# Nanobody substitutions against the phage gp6-like head-tail connector protein

The target is the phage gp6-like head-tail connector protein from Enterobacterales.

Target sequence: MRTTRVTLRLSRAVSDVMLDDIKAIIPADALQVFINQLDETHYATLECIQTEQNCSLIASALVVWRLLGHIKSLTYRNGDVLRDVSDASQFQIFTMLRAPLTVLAVH

Starting nanobody, the binder (both chains are numbered sequentially): QVQLQESGGGLVQAGGSLRLSCAASGSKIKLLNGGWYRQAPGKQRELVAVIAGEETDYADSVKGRFTISRDNAKNTVYLQMDSLRPEDTAVYYCNAIARLRTLQVYWGQGTQVTVSS

Backbone model:
């Protein structure tokens, strides 16, 4: 009943490389995608049901994309908290993705 | 088709060691990362260790006792488990990510680890 969602906001550059990847690993019924073609910084907004498996898969994928050089920065937002988390470990990313009302911007 | 096969589980006394293996079969696909999870009866599955490239990370409960590694030539991810405790008793699952046209996630079937006191 309490279906909480984590939000990813992808720049256009990140979306060009990674949007199909995330659609391939997250079940379609758990993922909503919104495109704002006028916003290069927050070009794609992904809302994902915040299960342990989905958050684990997203965290794994983010680390892989960073390893491949596709991510320049990660910014965490939760309420009034805003932090640069570009160097966060996979466990730290997973923990952040599990927190209620998390938004993670990926550039 | 790529399949992951765990092996190396079993019964061991507290303080002992086990080495789990997670081998990719059926293809010469390059694994980009690997992970180990565990699930004890009646508990939620938890992430234990991850490896991506040469970077590793561990759950706090296993830091200093477990070591994840991989052998790219064998397409295999390992979990060396030392100083085992009864609380480590669980089914251990591996996963891995590879990139074909998109990212692909593979899971193993699990291997039982039982640590007796």
């Amino acid at each position: 009943m309490r279906t909480t969602r984590v939000t990813l906001r992808l720049s256009r550059a990140v979306s060009d490389v990674m949007l199909d990847d995330i659609k391939a690993i997250i079940p379609a019924d758990a993922l909503q995608v919104f495109i704002n073609q006028l916003d290069e910084t927050h070009y794609a907004t992904l809302e994902c049901i915040q299960t342990e498996q989905n958050c684990s898969l997203i965290a794994s994928a983010l680390v892989v994309w960073r390893l491949l050089g596709h991510i320049k920065s990660l910014t965490y937002r939760n309420g009034d908290v805003l932090r640069d988390v570009s160097d966060a470990s996979q466990f730290q990313i997973f923990t952040m993705l599990r927190a209620p009302l998390t938004v993670l911007a990926v550039h | 088709q790529v399949q992951l096969q765990e092996s190396g589980g079993g019964l061991v006394q507290a303080g002992g060691s086990l080495r789990l293996s997670c081998a990719a079969s059926g293809s010469k696909i390059k694994l980009l990362n690997g992970g180990w999870y565990r699930q004890a009866p009646g508990k939620q599955r938890e992430l234990v260790a991850v490896i991506a490239g040469e970077e590793t990370d561990y759950a706090d409960s296993v830091k200093g006792r477990f070591t994840i590694s991989r052998d790219n030539a064998k397409n295999t991810v390992y979990l060396q488990m030392d100083s085992l405790r009864p609380e480590d008793t669980a089914v251990y699952y591996c996963n891995a990510i590879a990139r074909l046209r998109t990212l692909q996630v593979y899971w193993g079937q699990g291997t039982q680890v039982t640590v007796s006191s």

All structures and binding outcomes here are computed predictions, not laboratory measurements.

## L to M at position 32, I to L at position 97

The predicted affinity of the M32/L97 mutant comes out about even with the starting design. In the binder's CDR1, M32 keeps leucine's contact with target V64 and also reaches L68. In CDR3, L97 still touches target S60 but trades V64 for A61. Both substitutions preserve hydrophobic character, which may explain the tolerance. The starting sequence remains the working design.

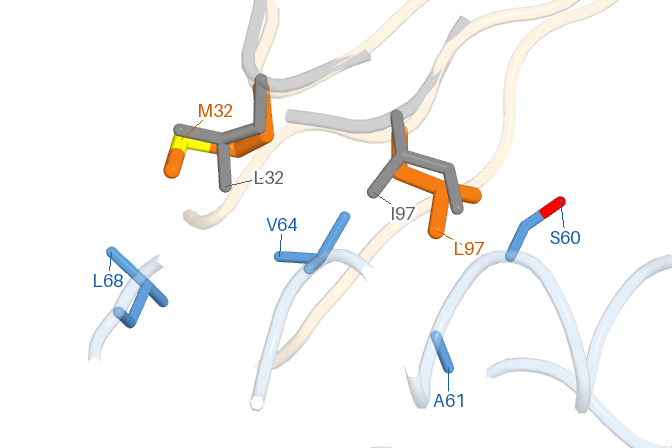
Leucine at 97 and methionine at 32 near target S60, A61, V64 and L68, with old side chains gray, new ones orange and target residues blue. Only one of the repeated predictions is pictured each time, with dashes for its possible hydrogen bonds; the description keeps to bonds found in a majority of the models.

## N to L at position 33, A to V at position 52

For the L33/V52 mutant, the predicted outcome is a large gain in affinity. In CDR1, polar N33 sits against target V64, which offers it no side-chain hydrogen bond; leucine covers both V64 and S60. In CDR2, A52 only grazes target V63, whereas valine rests against V63 and L67. Binder L47 also picks up target Q90. Better burial of this hydrophobic helix face is a likely explanation, and both substitutions enter the working design.

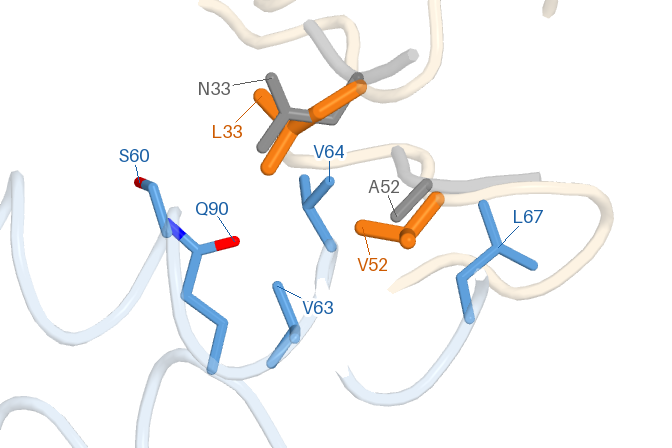
Leucine at 33 and valine at 52, with target S60, V63, V64, L67 and Q90.

## A to S at position 98, T to V at position 102

The bottom line on the S98/V102 mutant is improved predicted binding. Both positions are in CDR3, and 98 has no lasting target contact in either form. V102 meets the same target residues as threonine, D20, D21 and A24, while binder Y37 loses a hydrogen bond to target S56. The contacts do not explain the gain, though a methyl replacing a hydroxyl may be easier to bury. Both substitutions carry forward.

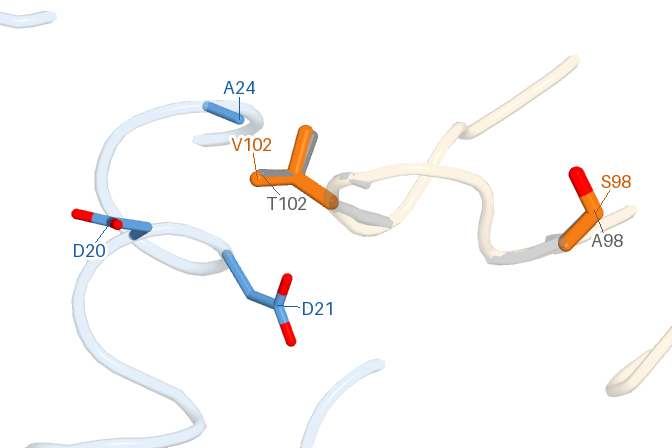
Valine at 102 and serine at 98, with target D20, D21 and A24.

## G to L at position 53, D to N at position 57

Per the model, the L53/N57 mutant probably recognizes the target far less well than the working design. In CDR2, L53 firms up glycine's faint contact with target L67, but N57 gives up aspartate's contact with target F91 and only brushes S89. Binder Y37 regains target S56, while framework R45 loses a salt bridge to target E52 and binder L47 leaves Q90. These scattered changes suggest an altered fit. Neither substitution is kept.

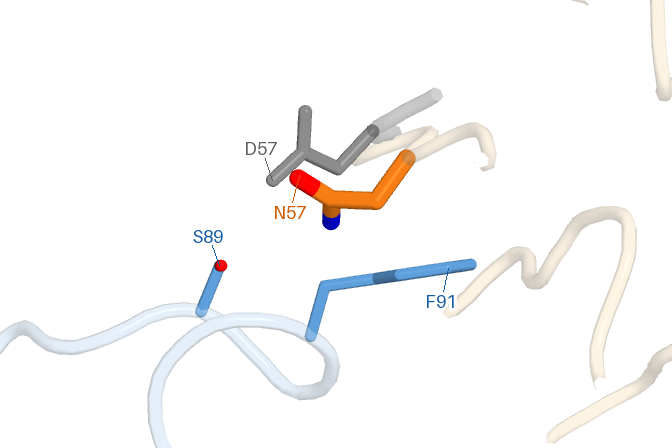
Asparagine at 57, with target S89 and F91.

## K to N at position 28, V to A at position 52

Swapped into the working design, N28 and A52 leave predicted binding about the same. Position 28 in CDR1 has no steady target contact either way. Alanine at 52 loosens the hold on target V63 and L67, but binder L33 now reaches V63, perhaps compensating. Since V52 can be undone here at little cost, L33 probably supplied much of the earlier gain. The working design keeps K28 and V52.

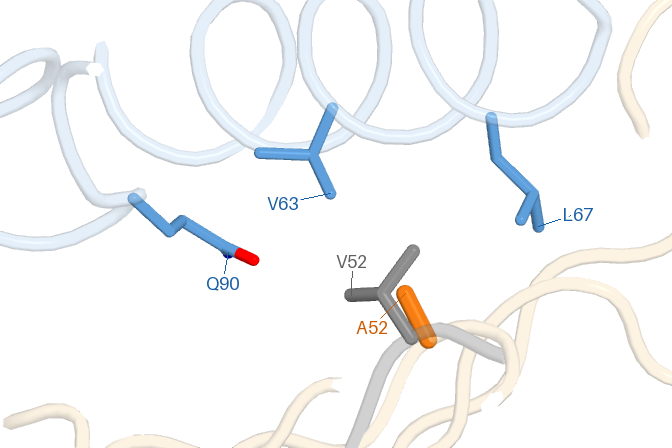
Alanine at 52, with target V63, L67 and Q90.

## V to A at position 50, L to A at position 103

Together, A50 and A103 are expected to lower affinity sharply. In CDR3, L103 lies against target D21, A61 and W65 and makes a backbone hydrogen bond to D21. With alanine, the binder shifts, and position 103 instead meets target I25 and bonds through the backbone to Q53. In CDR2, position 50 moves from the edge of target Q90 and F91 to L67. Binder L32, R45 and I97 also lose contacts. Leucine may be anchoring the pose, though the pair does not isolate it. Both substitutions are dropped.

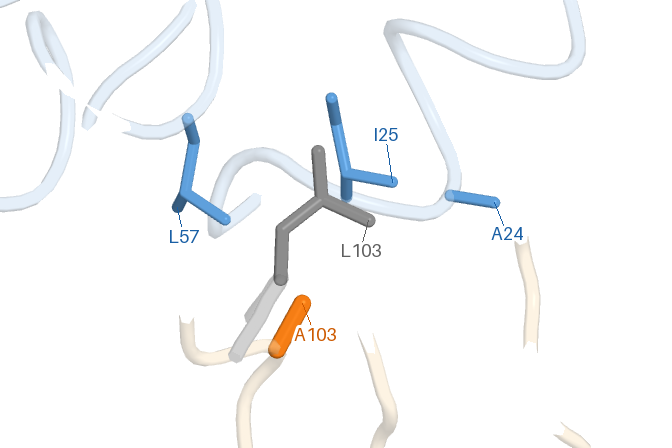
Alanine at 103, with the old binder laid onto the new pose, near target A24, I25 and L57.

## V to I at position 52, D to I at position 57

The predicted affinity of the I52/I57 mutant falls far behind the working design. Beforehand, binder V52 touches target V63 and L67, and binder D57 touches F91. The mutant cannot be placed reliably on the target, so there are no new contacts to interpret. Both replacements tried for D57 accompany large losses, which hints that aspartate matters. The working design stands.

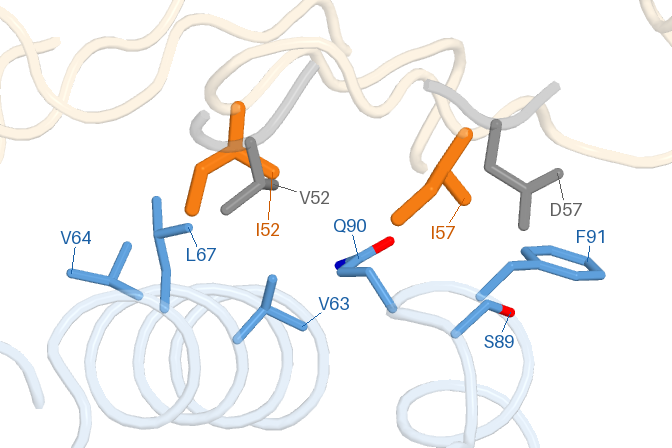
Isoleucines at 52 and 57, with target V63, V64, L67, S89, Q90 and F91.

## S to A at position 98, R to H at position 99

For the A98/H99 mutant, the prediction is a loss of affinity. Position 98 again has no steady target contact. Next to it in CDR3, R99 forms a salt bridge with target D21 and a hydrogen bond to the backbone of V17. Histidine, shorter and mostly neutral, manages a hydrogen bond to D21 and leans on target L68. Losing the charge pair is a plausible cause, though reverting S98 may contribute. Neither substitution is retained.

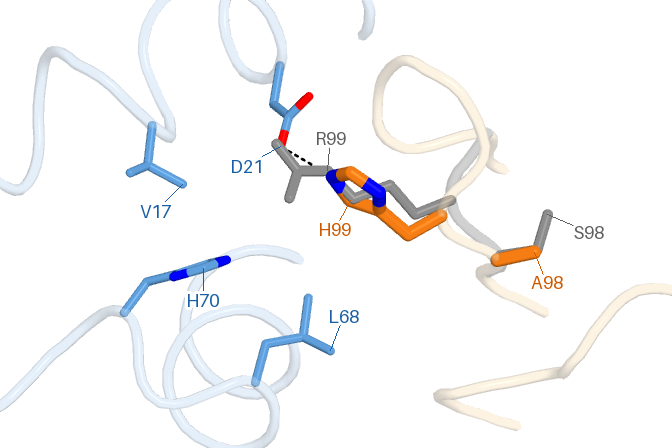
Histidine at 99 and alanine at 98, with target V17, D21, L68 and H70.

## I to V at position 29, G to L at position 34

The V29/L34 mutant, in short, shows better predicted binding. Neither CDR1 position touches the target consistently, before or after, and the visible gain is between framework Q44 and target E52. The effect may be indirect: replacing a flexible glycine could steady the segment bearing binder L32 and L33. The contacts cannot confirm this. Both substitutions join the working design.

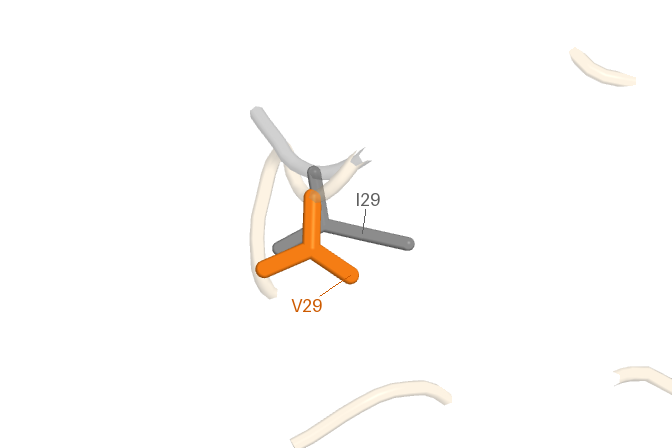
Valine at 29, with no target residue close enough to draw.

## V to H at position 50, G to W at position 53

According to the model, H50 with W53 probably impairs recognition severely. Valine at 50 only skims target Q90 and F91, whereas histidine lies against Q90 and hydrogen-bonds to it. W53 makes firmer contact with target L67 than glycine does, and binder Y37 bonds to target S56. These added contacts do not explain the loss; one possibility is that tryptophan strains a CDR2 turn suited to glycine. The mutant is set aside.

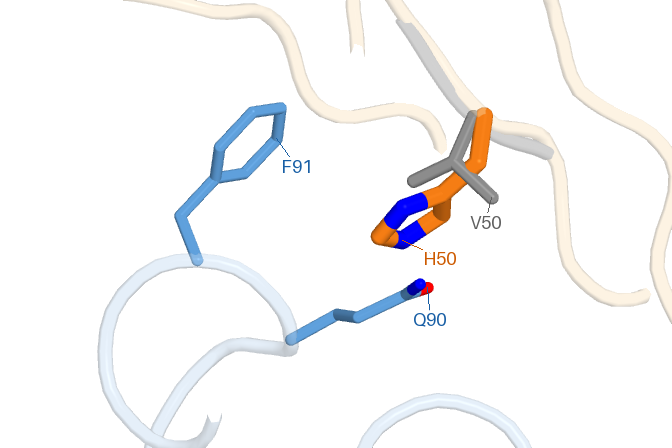
Histidine at 50, with target Q90 and F91.

## G to L at position 53, R to G at position 99

Placed in the working design, L53 and G99 greatly weaken predicted binding. Glycine at 99 gives up arginine's bonds to target D21 and V17 and scarcely reaches L68. L53 settles against target L67, but binder V52 loses that same residue. Binder V102 also leaves target D20, and framework E46 approaches the like-charged target E52. Losing the salt bridge and loosening CDR3 could both contribute. Neither substitution is adopted.

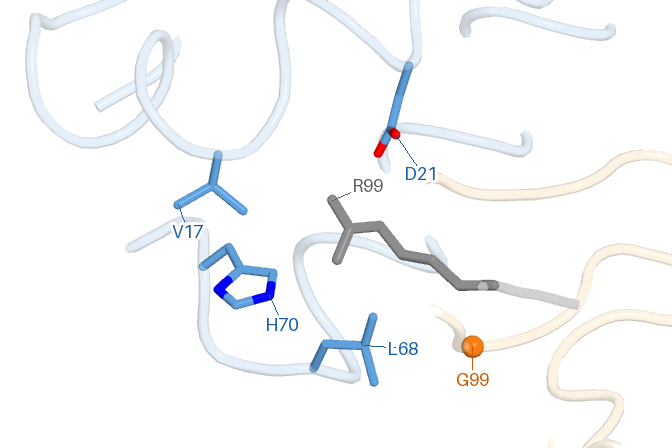
Glycine at 99, with target V17, D21, L68 and H70.

## L to S at position 32, V to I at position 50

The S32/I50 mutant is expected to have lower affinity. Binder L32 spans target V64, L67 and L68, while small, polar serine reaches only V64. I50 sits more firmly against target Q90 than valine does, and binder R99 picks up target L68. Uncovering the hydrophobic patch seems the likelier cause, consistent with the earlier tolerance of methionine at 32. The working design is unchanged.

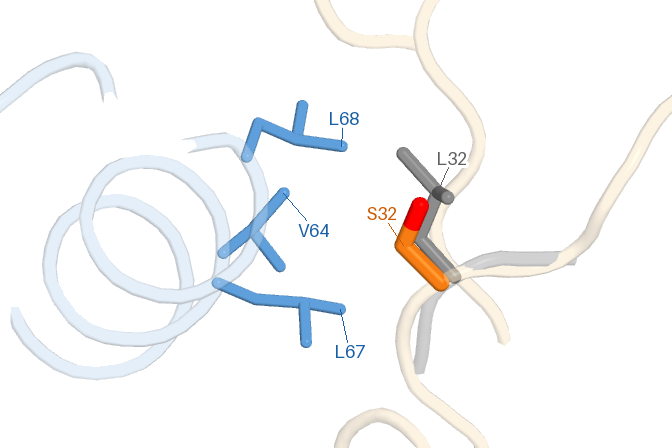
Serine at 32, with target V64, L67 and L68.

## G to L at position 53, R to H at position 99

The L53/H99 mutant comes out behind the working design in predicted affinity. L53 again contacts target L67, and H99 replaces arginine's salt bridge and V17 bond with a hydrogen bond to target D21 and contact with L68. The loss is milder than with L53 and G99, so keeping some hold on D21 probably helps, as may a side chain that restrains the loop. Both substitutions are discarded.

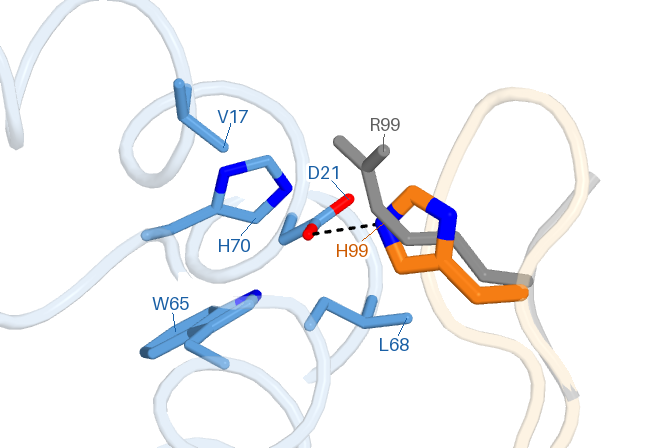
Histidine at 99, with target V17, D21, W65, L68 and H70.

## G to S at position 53, L to F at position 103

For the S53/F103 mutant, the predicted result is a large loss of affinity. Serine, like glycine, hardly reaches target L67. F103 keeps leucine's backbone bond and its contacts with target D21, I25, A61 and W65, and adds V64. However, binder I97 loses target S60 and V64, binder L32 loses L67, and binder E46 nears target E52. The ring may be wedging its neighbors away, although losing G53 could also matter. Neither substitution stays.

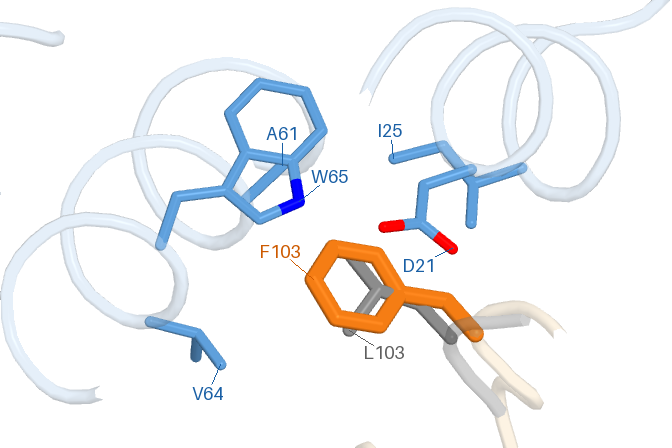
Phenylalanine at 103, with target D21, I25, A61, V64 and W65.

## Y to I at position 58, A to G at position 59

The upshot for the I58/G59 mutant is essentially unaffected predicted binding. At this end of CDR2, position 58 only brushes target F91 as either residue. Removing the methyl group of A59 weakens its contact with F91, apparently at little cost. The working design keeps Y58 and A59.

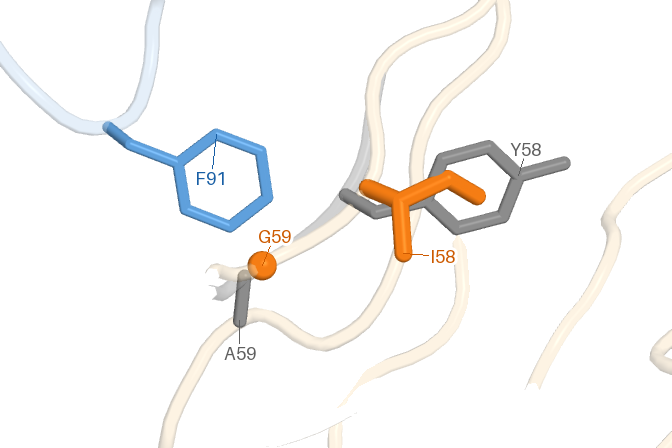
Glycine at 59 and isoleucine at 58, with target F91.

## V to Y at position 50, Y to S at position 58

Per the model, the Y50/S58 mutant probably leaves recognition intact. Y50 turns valine's glancing contact into close packing with target Q90 and F91, adding a hydrogen bond to the Q90 backbone. S58, like tyrosine, stays at the fringe of F91. Position 50 seems to have room for a ring, making bulk there an unlikely cause of the earlier losses. With no clear gain, neither substitution is carried forward.

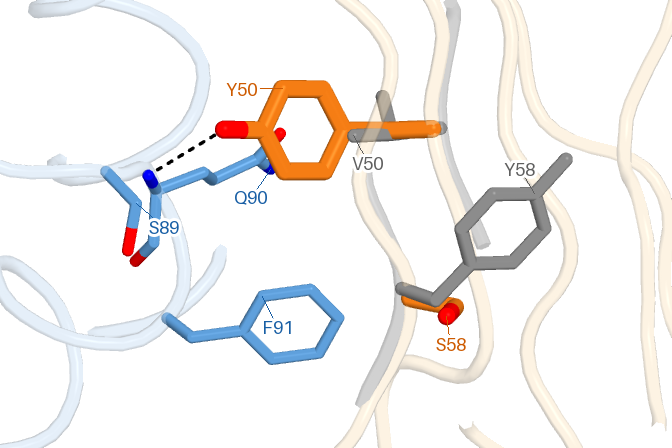
Tyrosine at 50 and serine at 58, with target S89, Q90 and F91.

## The final design

The best design overall carries V29, L33, L34, V52, S98 and V102. It is predicted to bind far better than the start, with a confidently modelled interface.

Final sequence: QVQLQESGGGLVQAGGSLRLSCAASGSKVKLLLLGWYRQAPGKQRELVAVIVGEETDYADSVKGRFTISRDNAKNTVYLQMDSLRPEDTAVYYCNAISRLRVLQVYWGQGTQVTVSS

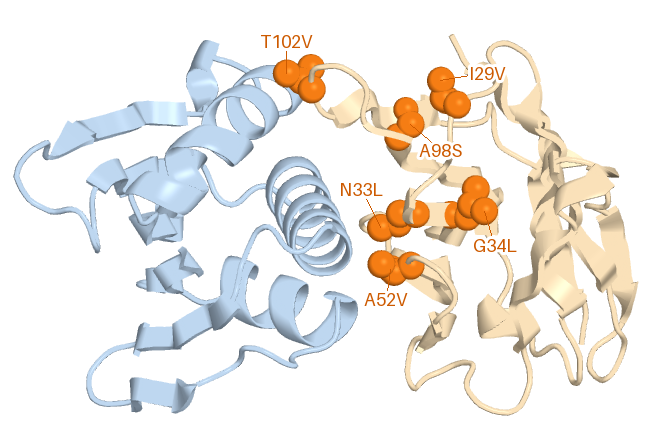
The final complex, with the target pale blue, the binder pale orange and side chains that differ from the start as orange spheres.

## What this target wants from a binder

The predictions favor hydrophobic cover for the target helix running from S60 to L68: leucine at binder position 33, leucine or methionine at 32, an aliphatic residue at 97, and valine or alanine at 52. Near target D21, they favor arginine at binder position 99 for the salt bridge, with V102 alongside. Leucine at 103 appears to be the right size for the site lined by target I25, A61 and W65.

At the edge, binder L47, D57 and A59 meet target F91, and D57 looks worth preserving, while positions 58 and 59 appear forgiving. Binder V29, L34 and S98 are worth keeping despite lacking direct contacts.

The predictions argue against serine at binder position 32, a smaller or bulkier residue at 103, and replacing G53, D57 or R99, although each of these was tested only alongside another substitution. Extra contacts are a poor guide on their own, since several mutants gain them and still lose predicted affinity.